Biochemist: The target is an NB-ARC domain-containing protein from Vitis vinifera, with this sequence: MLQTPFTVGLNGSKIIVTTRSDKVASVMRSVHIHHLGQLSFEDCWSLFAKHAFENGDSSLHPELEEIGKGIVKKCKGLPLAAKTLGGALYSELRVKEWEFVLNSETWDLPNDEILPALRLSYSFLPSHLKRCFAYCSIFPKDYEFEKEILILLWMAEGFLQQFENKKTMEEVGDGYFYDLLSRSFFQKSNSHKSYFWDKGWRVEEAFAHWWKSCHSRAAECG

The starting minibinder is: RSREEMYEKAYTAVMNFLFMVFPNTEWDMYNWEDFYNEDGRKVFAFYFENEDGDEIEVEYEFAQ

Predicted complex (target, then binder):
Amino acid sequence: MLQTPFTVGLNGSKIIVTTRSDKVASVMRSVHIHHLGQLSFEDCWSLFAKHAFENGDSSLHPELEEIGKGIVKKCKGLPLAAKTLGGALYSELRVKEWEFVLNSETWDLPNDEILPALRLSYSFLPSHLKRCFAYCSIFPKDYEFEKEILILLWMAEGFLQQFENKKTMEEVGDGYFYDLLSRSFFQKSNSHKSYFWDKGWRVEEAFAHWWKSCHSRAAECG
Amino acid sequence: RSREEMYEKAYTAVMNFLFMVFPNTEWDMYNWEDFYNEDGRKVFAFYFENEDGDEIEVEYEFAQ
Repeated sequence: MLQTPFTVGLNGSKIIVTTRSDKVASVMRSVHIHHLGQLSFEDCWSLFAKHAFENGDSSLHPELEEIGKGIVKKCKGLPLAAKTLGGALYSELRVKEWEFVLNSETWDLPNDEILPALRLSYSFLPSHLKRCFAYCSIFPKDYEFEKEILILLWMAEGFLQQFENKKTMEEVGDGYFYDLLSRSFFQKSNSHKSYFWDKGWRVEEAFAHWWKSCHSRAAECG
Repeated sequence: RSREEMYEKAYTAVMNFLFMVFPNTEWDMYNWEDFYNEDGRKVFAFYFENEDGDEIEVEYEFAQ
């Protein structure tokens, strides 16, 4: 069986894929990846929509679809930008909130290509989630945490709000955690092989880097 | 730049790539290795298998 090598470039770096599987090779032949870490508009839109709309289906929201495609153009083919903004807008159906992201002056800053998306995603967070995520800045780079421990830490800091007296503090914390997860602020640790959802979590790589190496934390954005 | 830092960068890029290209597939890494290629560039090769037994080798080649 012949191996089918595929090469994708990224700013001088390369990804090279080899497979003996006809199914895998078929997928690789249909992929429109021109550069490692940069996608065609269509692929970037697909990634954004996957994270922004339930089941990735934008067809029920044509106004949001139009605005979202504008946002994706601002992402300039960067997968992480599309992913983080799609996640940040998940379950947001108000057109004005999507327009706020599209029309932000942050896109016009002459900085790192990914920084506007990260800054906007963080700025878009409700204040209670922003506080909870900002707390995670105390973690070392690549620190793995357990969901239940993080919730207990948030509880100890007084970050959990019981506006609806029907939920325990643990349930409120779960809600906050999964809201941040759905917005792509957390990821599973790459060193774990199991799917224990309450273990092996870390701050998403780009945000972790942004917080440790950049002075533009979101204090002024928010 | 340590070998561990390069591994982390390579692995993260590879997993993001697999997520992008195979969004509905769970890939289990069963091996990896690192080496320098003919151009003297550092390479990390990762070996994955999915539930159906399909295999994929993904190499990340550093620029310098």

Structural biologist: All the structures and binding changes here are computed, and none has been confirmed by measurement.

Biochemist: Should the pair F22P and Y60E be avoided?

Structural biologist: Yes, predicted binding drops, so the starting design remains the reference. The binder's loop residue Phe22 lies against the target's Val24, Val27 and Met28, and its Tyr60, on strand 3, hydrogen-bonds to the target's Ser13. The variant cannot be placed reliably on the target. Losing either aromatic ring could be responsible.

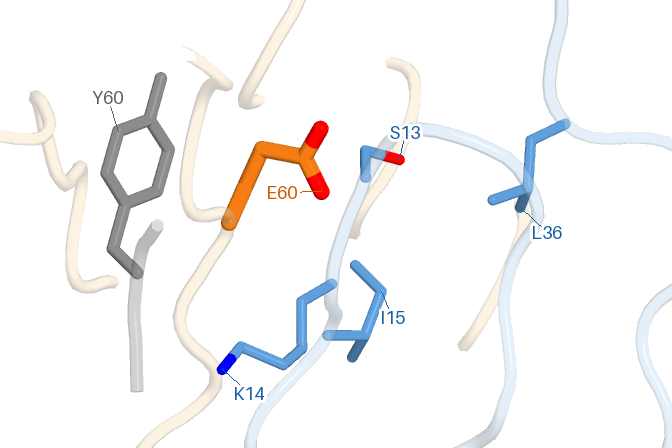
Y60E near the target's Ser13, Lys14 and Ile15, with the old side chain gray, the new one orange and target residues blue. These views use one predicted model apiece and draw its polar contacts as dashes; a bond that most other predictions lack is treated as absent in the text.

Biochemist: True or false: the F19E and E57D variant is predicted to bind less tightly than the reference.

Structural biologist: False; predicted binding is roughly equal, and neither mutation is kept. On binder helix 1, Phe19 rests on the target's Leu47, whereas glutamate only grazes Leu47 and Lys83. On strand 3, Asp57 loses glutamate's packing against the target's Thr18 but keeps their backbone hydrogen bond, which may be what matters there.

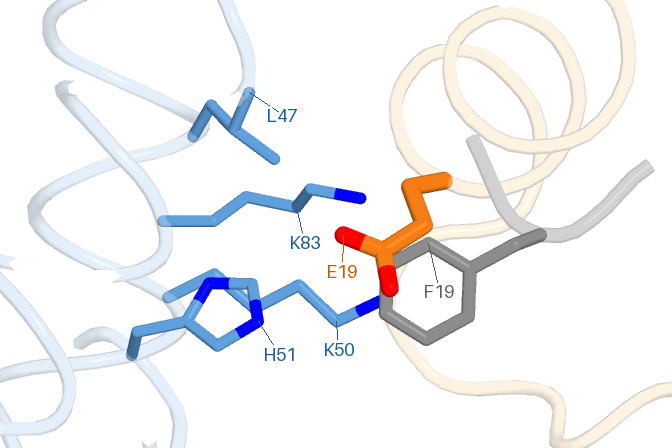
F19E near the target's Leu47, Lys50 and Lys83.

Biochemist: Is predicted binding enhanced by P23Q with E55Y?

Structural biologist: No, diminished, so the reference stands. The binder's Pro23 has no lasting target contact, and its Glu55 makes a backbone hydrogen bond to the target's Thr19. No dependable bound arrangement emerges for the variant. Removing proline may loosen the loop, or tyrosine may fit poorly, but the contacts do not settle it.

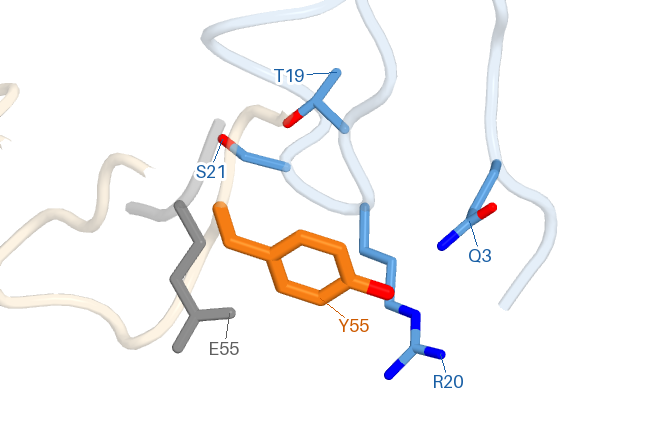
E55Y, laid onto the earlier design's pose, near the target's Thr19, Arg20 and Ser21.

Biochemist: Should V58L be avoided?

Structural biologist: Not necessarily; it is predicted to be neutral, and is not kept. Val58, on binder strand 3, touches the target's Val17, and the longer leucine also reaches Ile15. Elsewhere, the binder's Trp32 meets the target's His209. The extra contact brings no evident benefit.

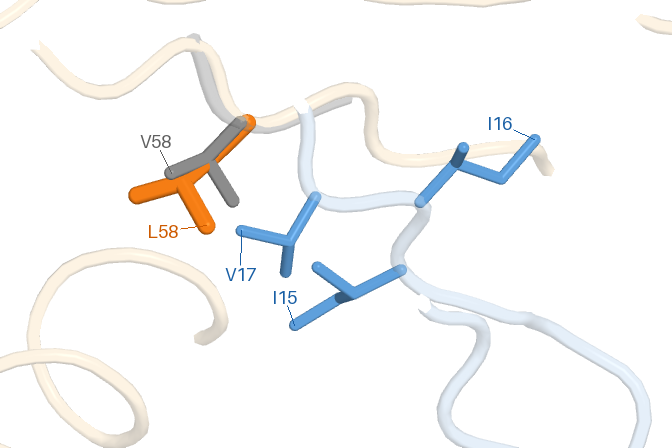
V58L by the target's Ile15, Ile16 and Val17, with the old binder laid onto the new pose.

Biochemist: True or false: the E8M and T12V variant is predicted to bind less tightly.

Structural biologist: False; it is predicted to bind far more tightly and becomes the reference. Neither Glu8 nor Thr12, on binder helix 1, holds a consistent contact with the target. Met8 now lies against the target's Ala206 and His209, and Val12 against Ile114. A turn apart, they probably extend a nonpolar face that can be buried without stripping water from a charge or hydroxyl. Their individual shares are unknown.

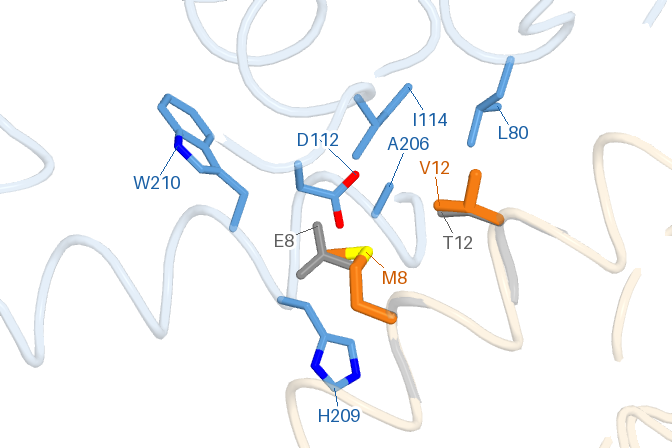
E8M and T12V near the target's Ile114, Ala206 and His209, with the old binder laid onto the new pose.

Biochemist: Is predicted binding enhanced by F19L?

Structural biologist: Yes, enhanced, and this is the new reference. In the preceding reference, the binder's Phe19 touches the target's Pro79 and Lys83; leucine keeps both and adds Leu80. The binder's Val12 and Met15 also reach Leu80, and its Met20 meets the target's Gly37, though Met8 loses His209. The smaller side chain may let the helix settle more closely. Since glutamate was tolerated here in an earlier pair, fit may matter more than hydrophobicity alone.

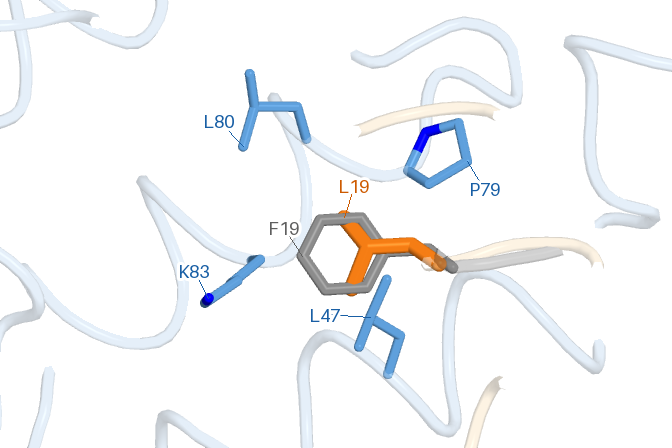
F19L near the target's Pro79, Leu80 and Lys83.

Biochemist: Should E4D with Y7K be avoided?

Structural biologist: No, the pair boosts predicted binding and is carried forward. Early in binder helix 1, Glu4 only brushes the target's His209, while Tyr7 hydrogen-bonds to Glu205 and leans on it and His209. Now Asp4 forms a salt bridge with the target's Lys141, and Lys7 with Asp142 and Glu205. The binder's Met8 regains His209, and its Tyr11 lies against the target's Glu204. Matching this patch's charges plausibly explains the gain, though neither mutation is isolated.

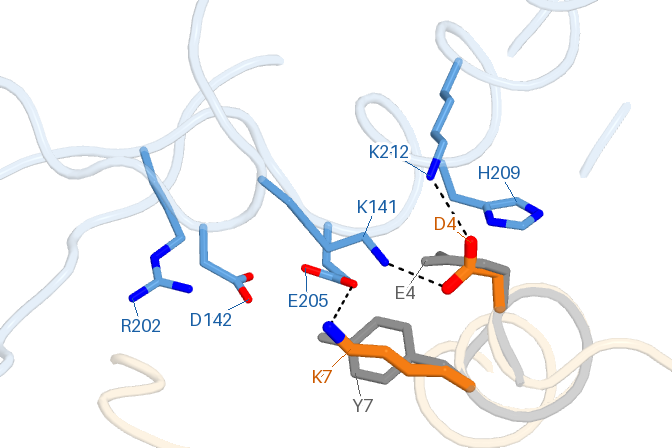
Y7K and E4D near the target's Lys141, Asp142 and Glu205.

Biochemist: True or false: the N16F and F22R variant is predicted to bind less tightly.

Structural biologist: True, far less tightly in the prediction, and both mutations are discarded. Asn16, on binder helix 1, sits against the target's Pro79 and hydrogen-bonds to the backbone of Leu80, a bond phenylalanine's side chain cannot make. Arginine at binder position 22 would bring a charge to the target's nonpolar Val24, Val27 and Met28. Either could explain why the variant finds no convincing placement.

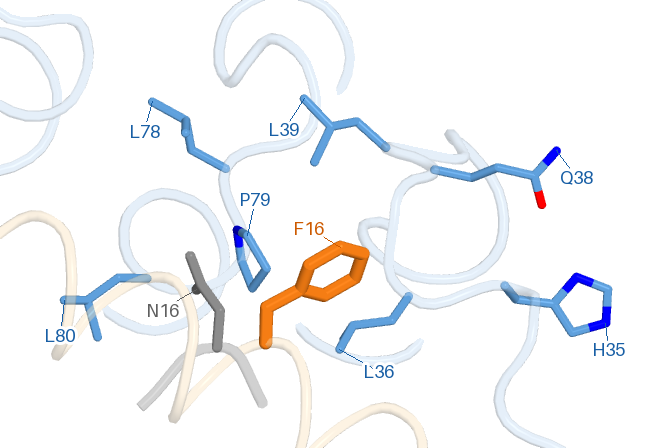
N16F near the target's Leu78, Pro79 and Leu80.

Biochemist: Is predicted binding enhanced by E59L?

Structural biologist: No, essentially unaltered, so glutamate stays. Either residue on binder strand 3 pairs with the target's Ile16 through a backbone hydrogen bond, which probably makes the side chain secondary. Nearby, the binder's Glu57 trades packing against the target's Thr18 for another hydrogen bond to it.

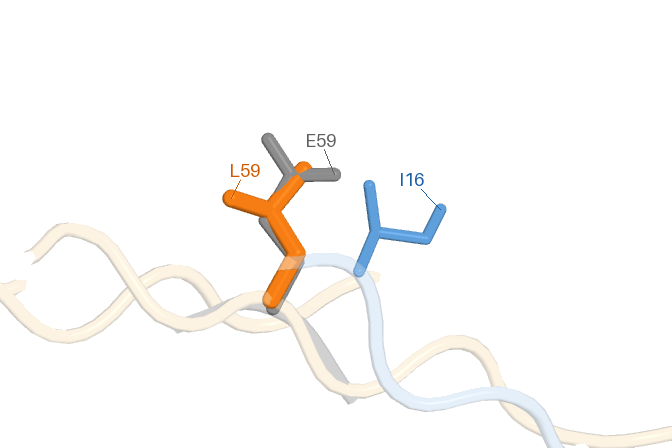
E59L beside the target's Ile16.

Biochemist: Should E5D with E61D be avoided?

Structural biologist: Not necessarily; the predicted effect is neutral, and the reference is unchanged. On binder helix 1, Asp5 hydrogen-bonds to the target's His209, which Glu5 only skims. On strand 3, Asp61 keeps the backbone bond and packing with the target's Lys14 but loses glutamate's salt bridge. The changes may cancel, or both may be minor.

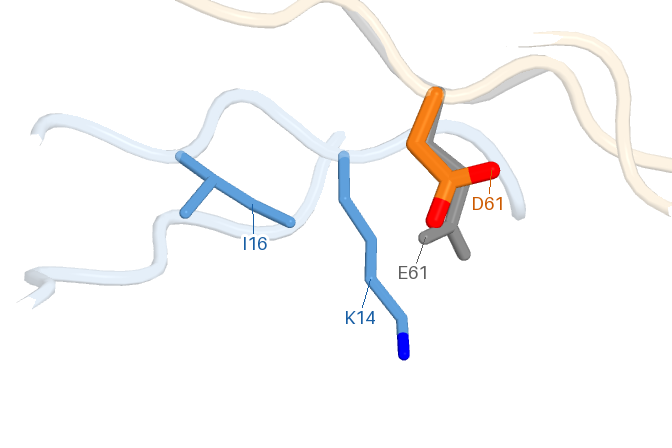
E61D beside the target's Lys14 and Ile16.

Biochemist: True or false: the M8Y and A63V variant is predicted to bind less tightly.

Structural biologist: False; predicted binding is about equal, and neither is adopted. The binder's Tyr8 keeps methionine's contacts with the target's Ala206 and His209, reaches Ile114 and hydrogen-bonds to Asp112. Near the binder's end, Val63 retains alanine's contact with the target's Gly12, adds a backbone bond to it and touches Ser13. Position 8 seems to have room for a ring, but the contacts do not explain why these additions yield nothing.

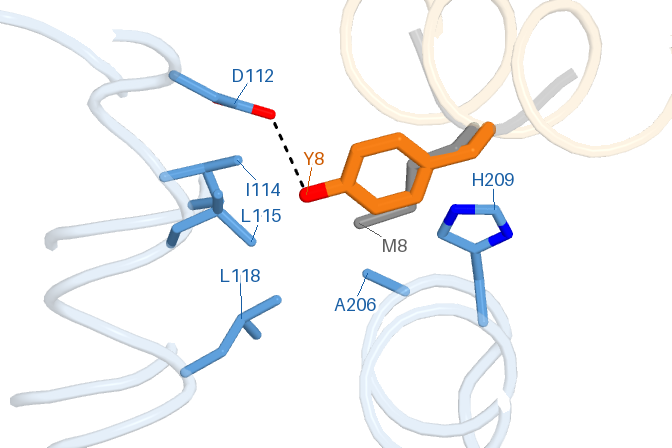
M8Y near the target's Asp112, Ile114, Ala206 and His209.

Biochemist: Is predicted binding enhanced by E5Q with F22I?

Structural biologist: No, diminished, so both are dropped. The binder's Gln5 gives up only a faint contact with the target's His209. Ile22, however, hardly reaches the target's Val24 and Val27 and misses Met28, all of which phenylalanine covers. Neighbouring contacts shift too, with the binder's Ile56 leaving the target's Val17. Proline, arginine and isoleucine at position 22 all accompany weaker predicted binding, suggesting the large ring matters, although each comes with another mutation.

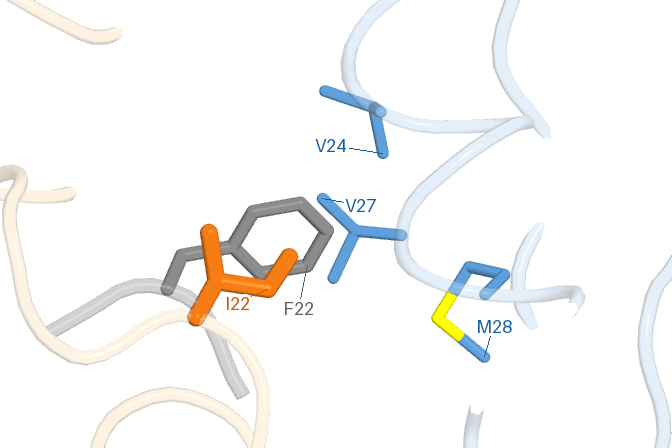
F22I near the target's Val24, Val27 and Met28.

Biochemist: Should D28N with E59K be avoided?

Structural biologist: Not necessarily; the pair is predicted to be neutral and is not kept. On binder strand 1, Asn28 touches the target's Lys188 just as aspartate does, so the charge seems dispensable. The binder's Lys59 preserves the backbone bond to the target's Ile16 and adds some packing against it.

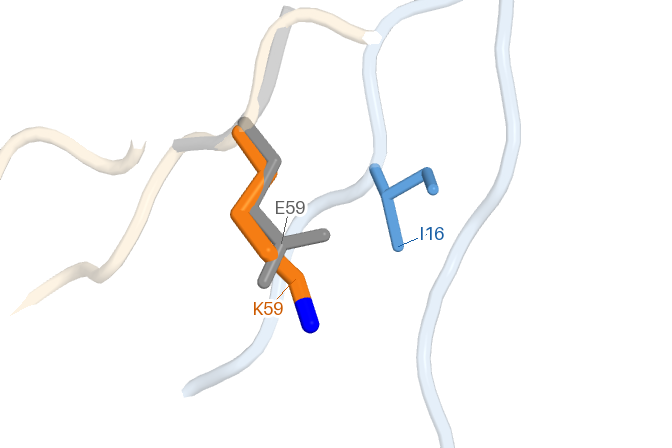
E59K beside the target's Ile16.

Biochemist: True or false: the E49V and E59K variant is predicted to bind less tightly.

Structural biologist: False; predicted binding is much the same, and the reference holds. Glu49, on binder strand 2, hydrogen-bonds to the target's Asn190, which valine scarcely reaches. The binder's Lys59 again keeps the backbone bond to the target's Ile16, consistent with a position indifferent to charge.

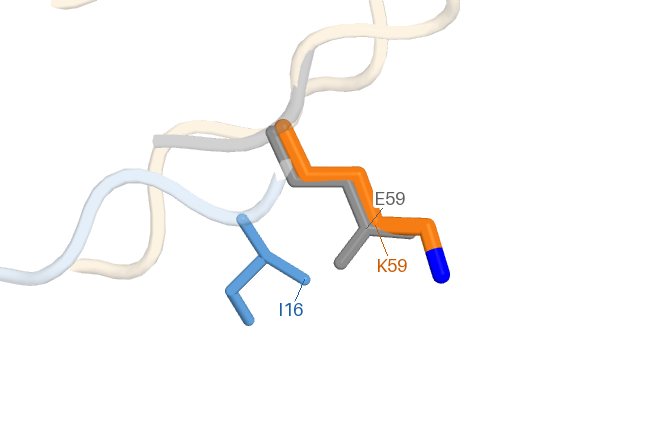
E59K next to the target's Ile16.

Biochemist: Is predicted binding enhanced by E49V alone?

Structural biologist: No, essentially unaltered, so Glu49 stays. The binder's Val49 has no persistent target contact. The lost hydrogen bond to the target's Asn190 apparently contributes little, perhaps because water can replace it.

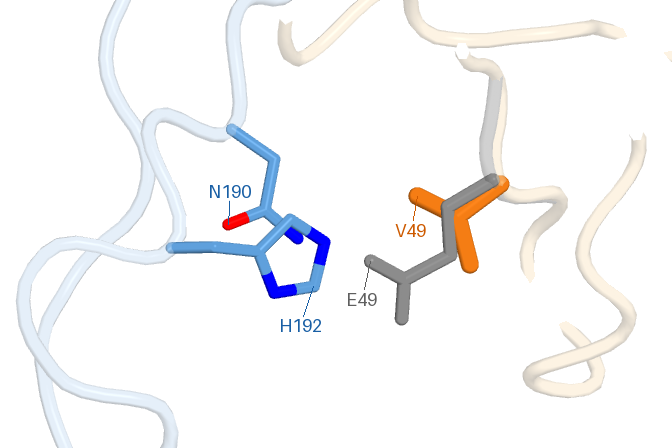
E49V near the target's Asn190 and His192.

Biochemist: Which design is best overall?

Structural biologist: The one carrying E4D, Y7K, E8M, T12V and F19L, all on helix 1. It is predicted to bind far better than the starting design, with a confidently modelled interface: RSRDEMKMKAYVAVMNFLLMVFPNTEWDMYNWEDFYNEDGRKVFAFYFENEDGDEIEVEYEFAQ

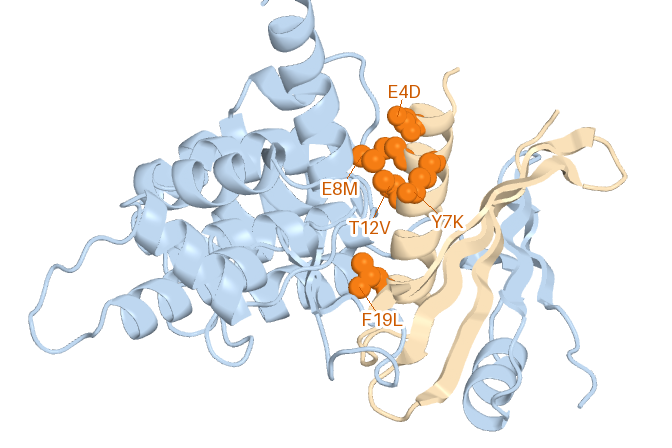
The whole final complex, with the target pale blue, the binder pale orange and side chains that differ from the start as orange spheres.

Biochemist: What does this target want from a binder?

Structural biologist: The predictions favor a helix with a well-fitted nonpolar face: methionine, or possibly tyrosine, at binder position 8 against the target's Ala206 and His209, valine at 12 against Leu80 and Ile114, and leucine at 19 against Pro79, Leu80 and Lys83. They also favor complementary charges, with the binder's Asp4 facing the target's Lys141 and its Lys7 facing Asp142 and Glu205.

The binder's Phe17 and Phe22 cover the nonpolar surface around the target's Met28, while strand 3 pairs with the backbone at the target's Lys14, Ile16 and Thr18. The predictions tolerate the side chains tried at binder positions 57, 59 and 61 along that strand, and at 28 and 49 elsewhere.

They argue most consistently against replacing the binder's Phe22 with something smaller or charged. They also favor keeping its Asn16, Pro23, Glu55 and Tyr60, though each is changed only as part of a pair. Extra contacts alone do not reliably improve predicted binding.